Q: How can a nanobody grip a site that mixes a helix bearing both charges, small nonpolar side chains and an exposed strand edge? The target is peptidase inhibitor I78 from Sphingomonas.

Target: MRSPFALALLALSACTAVPAESVERSGGECRSEGLGRYVGQAGTEANGAAILRDSGAKTLRWIAQGSVVTMEFSSERVNVKLDAQNRIEAVTCG

Starting nanobody: QVQLVETGGGLVQAGGSLRLSCAASGNNFRFFEMGWYRQAPGKQRELVAAIRRGGSTEYADSVQGRFTISRDNAKNAVYLQMNSLTPEDTAVYFCNAIAPSIDFPPTLTLYWGQGTQVTVSS

A: It has to pair charges, cover nonpolar surface and satisfy backbone hydrogen bonds at once. At the start, the binder's CDR3 runs along target residues Lys58 to Trp62, while its Arg53 and Glu33 form salt bridges with the helix, at target Glu45 and Arg53 respectively. Numbering is sequential along each chain, not an antibody scheme. All structures and binding outcomes here are computed, not measured.

Q: With the starting design as the reference, what does L108W in the binder's CDR3 do?

A: Predicted affinity rises, and this candidate becomes the reference. Leu108 lay against target Gly48, Leu60 and Trp62. In a shifted pose, tryptophan trades the Leu60 packing for target Glu45 and Ala49 but keeps the backbone hydrogen bond to Leu60. Glycine has no side chain, which probably leaves room for a broad ring against the helix.

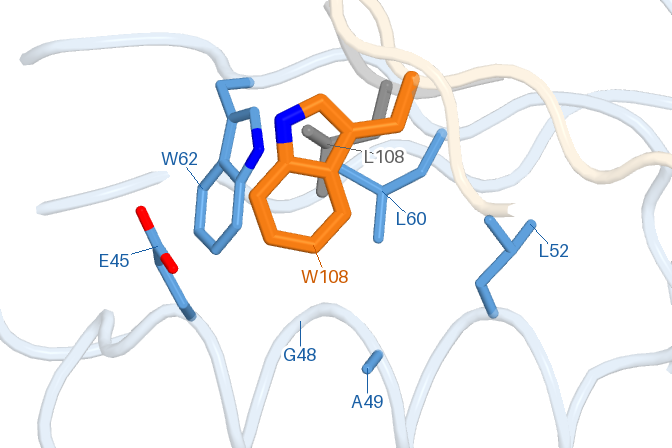
L108W, old side chain gray and new one orange, with target residues including Glu45, Gly48 and Trp62 in blue. Each close-up shows one of several predicted models, with close polar atoms joined by dashes; the text follows the consensus of the predictions, so the two can differ.

Q: What about F32H/P106F, in CDR1 and CDR3?

A: Predicted affinity is higher, so both are kept. Binder Phe32 had no steady contact, whereas histidine touches target Glu45 and hydrogen-bonds to it. Phe106 retains proline's backbone bond to target Trp62 but not its packing, and as the pose moves, binder Pro105 loses its contacts and Trp108 leaves target Ala49. The new polar bond is a plausible cause, but neither mutation is tested alone.

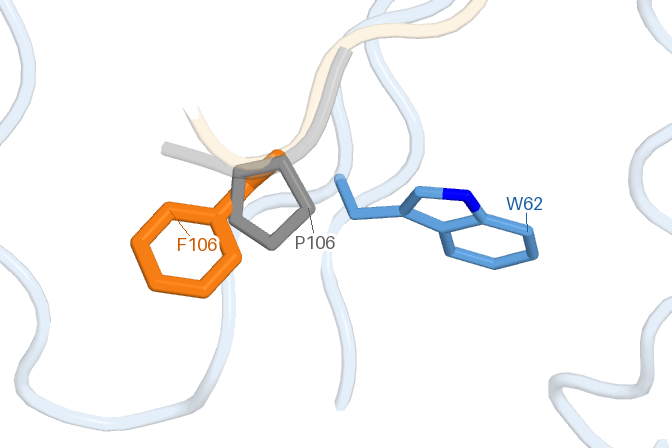
P106F beside target Trp62.

Q: And W108Y, a different aromatic ring in CDR3?

A: Predicted affinity falls sharply, and tryptophan stays. Tyrosine still meets target Leu60 and Trp62, but in an altered pose it loses Glu45 and Gly48. Its single ring apparently cannot span strand and helix.

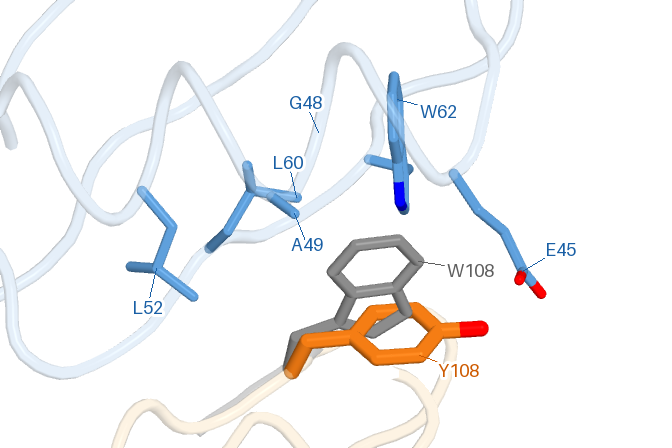
W108Y among target Glu45, Gly48, Leu60 and Trp62.

Q: How does R53S in the binder's CDR2 fare?

A: Predicted affinity is lower, leaving the reference as it is. Arginine's salt bridge to target Glu45 disappears, and serine finds no steady partner. The pose shifts and binder His32 also loses Glu45, so the cost may reflect both losses.

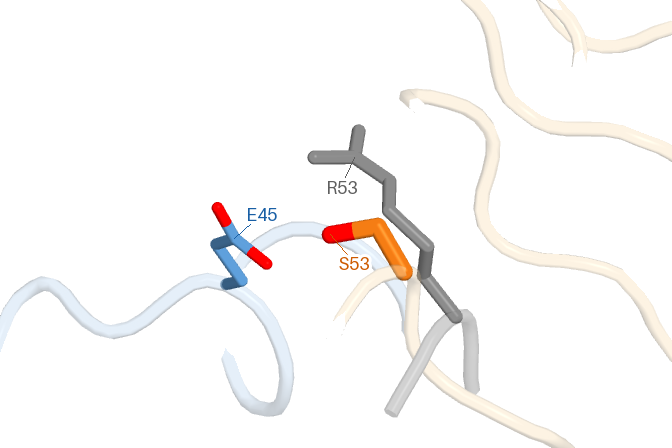
R53S near target Glu45.

Q: What happens with I98L in CDR3?

A: Predicted affinity falls, so isoleucine remains. Binder Ile98 touches target Ala49 and Leu52; leucine, with the pose changed, reaches only Ala49. The two are equal in size, which suggests that the position of the branch matters.

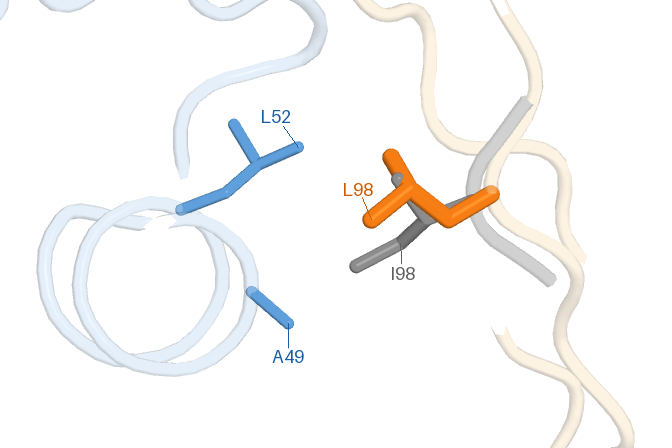
I98L with target Ala49 and Leu52.

Q: And L110F, further along that loop?

A: Predicted affinity is essentially unchanged, and the mutation is not kept. Both side chains rest on target Leu52, with a backbone hydrogen bond to target Lys58. The pose adjusts and binder Trp112 meets target Arg25, to no evident benefit.

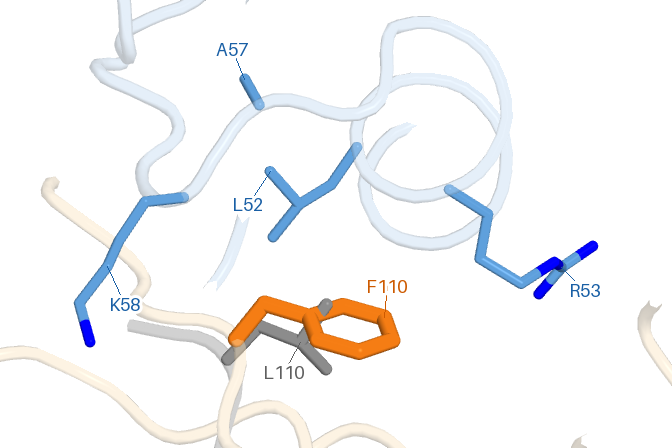
L110F near target Leu52 and Lys58.

Q: What does R52L in CDR2 do?

A: Predicted affinity rises, making this the reference. Arginine and leucine both contact target Ala46, but leucine plausibly suits a methyl group better, with no charge to bury. In the new pose, binder Glu33 gains packing against target Arg53, while binder Tyr37 loses its hydrogen bond to that residue.

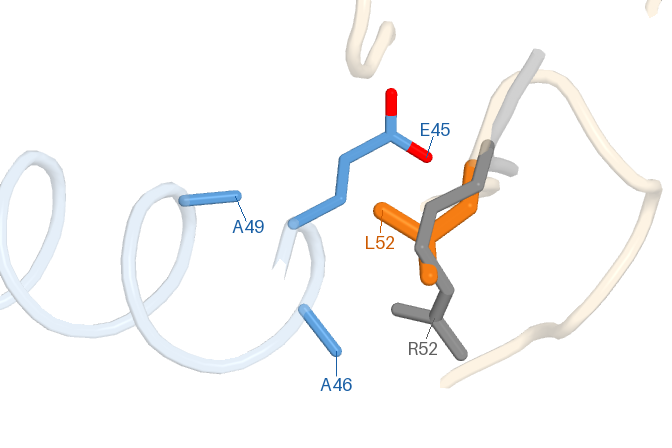
R52L with target Glu45, Ala46 and Ala49.

Q: What about shortening the binder's acid just after CDR1 residue 32, with E33D?

A: Predicted affinity is lower, and glutamate stays. Glu33 touched target Ala49 and formed a salt bridge with target Arg53. Aspartate loses both and sits near the like charge of target Glu45, which also loses binder His32. Some new packing appears elsewhere, but the shorter acid seems unable to reach its partner.

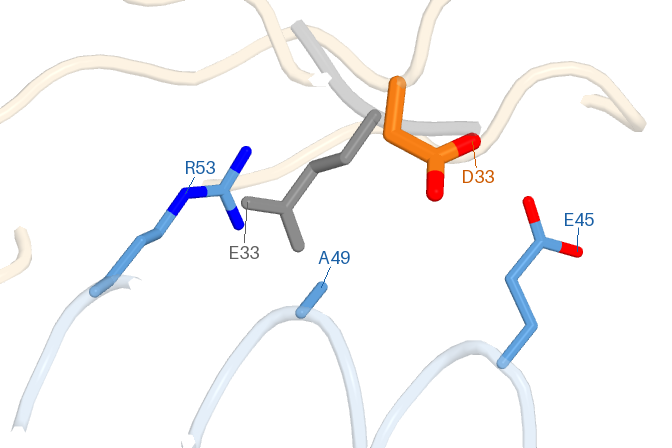
E33D with target Glu45, Ala49 and Arg53.

Q: And E33Q/L52R together?

A: Predicted affinity falls, so neither is adopted. Neutral Gln33 loses the salt bridge to target Arg53 and only grazes Ala49, while binder Arg52 still contacts target Ala46. Arginine was already the poorer choice there, so the drop cannot be pinned on glutamine alone.

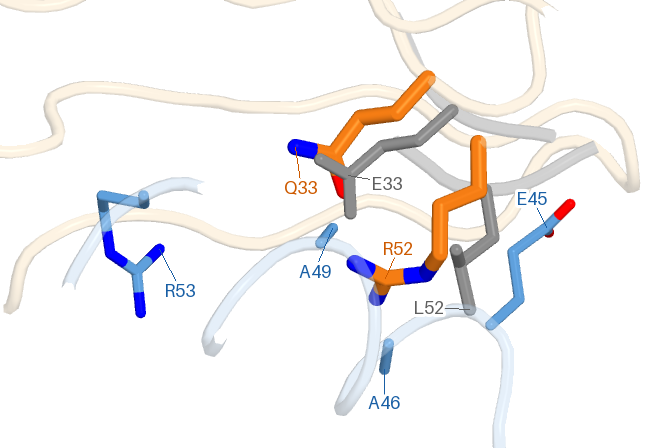
E33Q/L52R with target Glu45, Ala46, Ala49 and Arg53.

Q: How does L52V in CDR2 compare?

A: Its predicted affinity is lower, and leucine is retained. Valine loses target Ala46 and merely brushes Glu45. Being nonpolar is apparently not enough without the length.

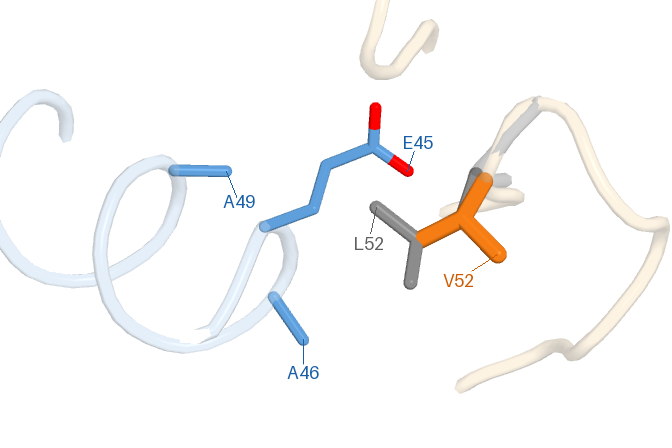
L52V near target Glu45 and Ala46.

Q: What does R53S do now that the binder carries Leu52?

A: Predicted affinity holds about level, and the reference keeps arginine. This time serine hydrogen-bonds to target Glu45 in place of the salt bridge, and binder His32 stays engaged. That may explain why the same mutation costs less in this background.

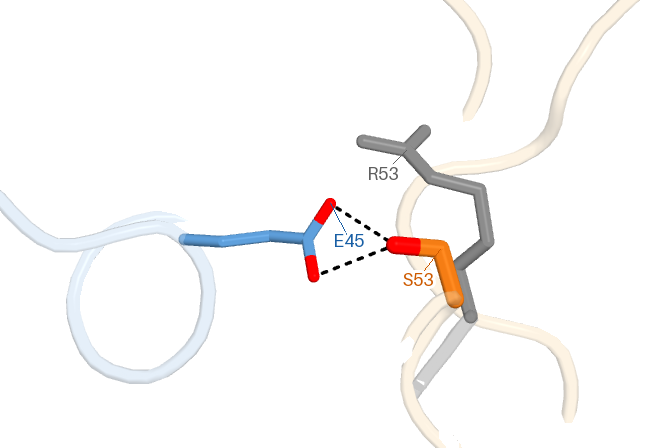
R53S beside target Glu45.

Q: And P100S in CDR3?

A: Predicted affinity is higher, and the candidate becomes the reference. Neither proline nor serine touches the target steadily. Binder Phe106 gains packing on target Trp62, while binder Glu33 loses packing on target Arg53 but keeps the salt bridge. A freer loop might settle better, though the contacts give no clear explanation.

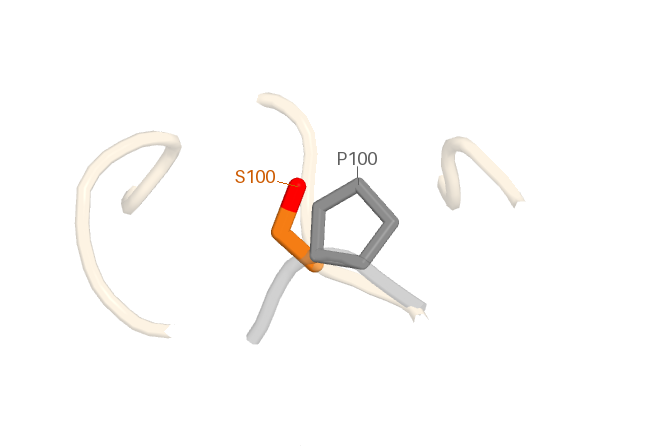
P100S, with no target residue close enough to draw.

Q: What does W108Y do in this background?

A: Predicted affinity falls steeply, so tryptophan stays. No reliable pose emerges, and there are no tyrosine contacts to compare with tryptophan's hold on target Glu45, Gly48 and Trp62.

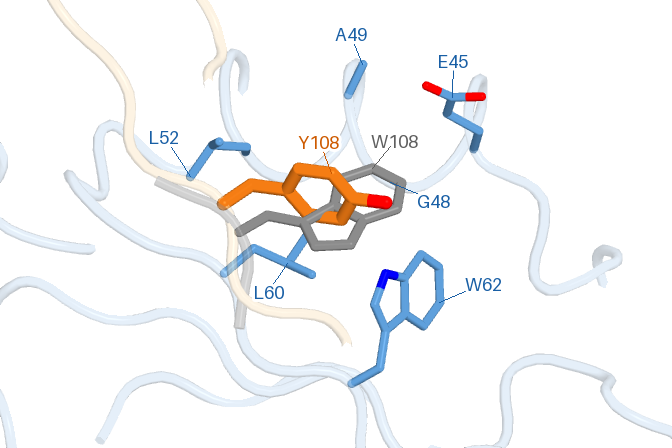
W108Y with target Glu45, Gly48, Leu60 and Trp62.

Q: And W108I, an aliphatic side chain in the same place?

A: Predicted affinity is much lower, and the reference stands. Isoleucine contacts target Gly48, Leu60 and Trp62, as the original leucine did, but misses Glu45. The pose shifts: binder Ser100 gains a hydrogen bond to Glu45 as His32 loses its own, and binder Glu33 and Leu52 leave target Ala49 and Ala46. The large ring may help position the other loops.

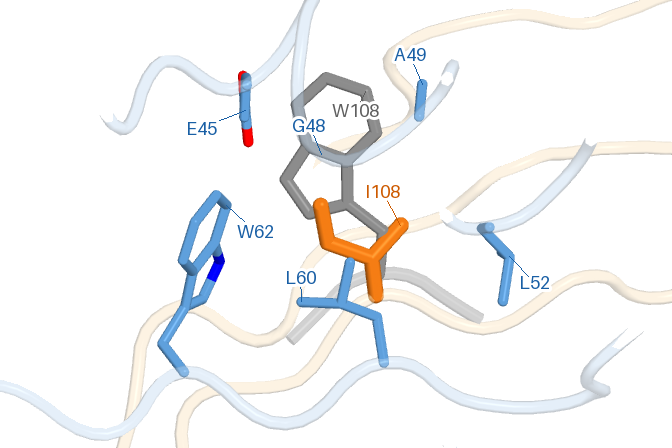
W108I, with the old binder laid onto the new pose, among target Glu45, Gly48, Leu60 and Trp62.

Q: What about R53N/E58Y in CDR2?

A: Predicted affinity drops a long way, and both are discarded. The pair removes two salt bridges, from binder Arg53 to target Glu45 and from binder Glu58 to target Arg53. Losing them is a plausible cause, but the resulting pose is too uncertain to interpret, and the two effects cannot be separated.

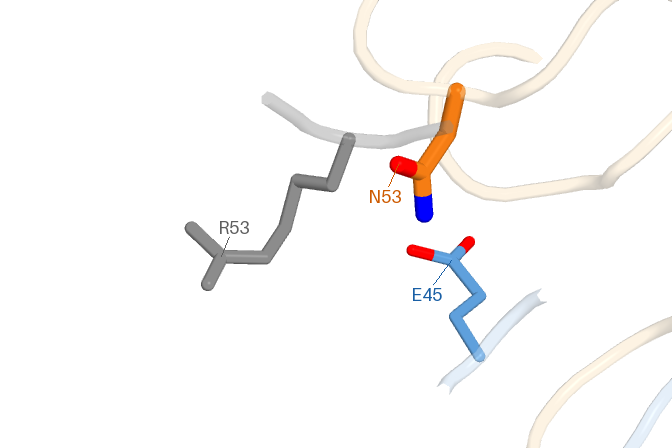
R53N near target Glu45.

Q: How does F106L in CDR3 fare?

A: Predicted affinity is about the same, so phenylalanine remains. Leucine keeps both the packing and the backbone hydrogen bond with target Trp62, suggesting that an aromatic ring is not required.

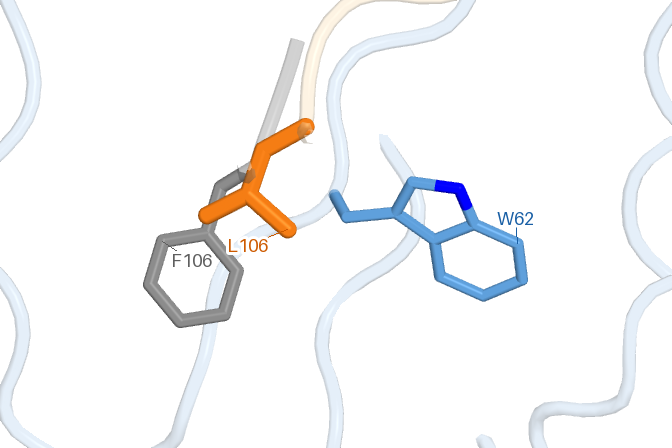
F106L against target Trp62.

Q: Which design is best overall?

A: The one carrying F32H/R52L/P100S/P106F/L108W. Its predicted affinity is far higher than the starting design's, and its interface is modelled with confidence.

Final nanobody: QVQLVETGGGLVQAGGSLRLSCAASGNNFRFHEMGWYRQAPGKQRELVAAILRGGSTEYADSVQGRFTISRDNAKNAVYLQMNSLTPEDTAVYFCNAIASSIDFPFTWTLYWGQGTQVTVSS

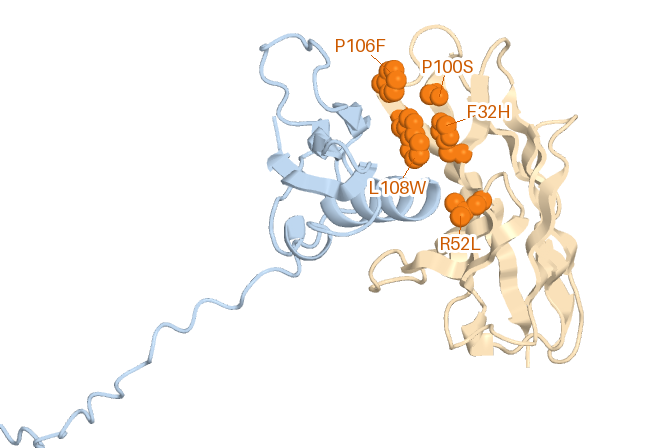
The final complex, target pale blue and binder pale orange, with side chains that differ from the start as orange spheres.

Q: What does this target want from a binder?

A: The predictions favor a CDR3 whose residues 106, 108 and 110 make backbone hydrogen bonds to target Trp62, Leu60 and Lys58. Binder position 108 is the most demanding: tryptophan spans strand and helix, while leucine does worse, and tyrosine and isoleucine far worse. Positions 106 and 110 accept leucine or phenylalanine, and serine is preferred to proline at 100.

On the helix, they favor nonpolar side chains of the proper shape and reach: binder Ile98 rather than leucine against target Ala49 and Leu52, and binder Leu52 rather than valine or arginine against target Ala46.

The charges each need partners. Target Glu45 takes binder His32 and Arg53, with serine an adequate substitute for the arginine in only one background. Target Arg53 takes binder Glu33 and Glu58. The predictions argue against shortening the acid at binder position 33 or removing the two CDR2 salt bridges together.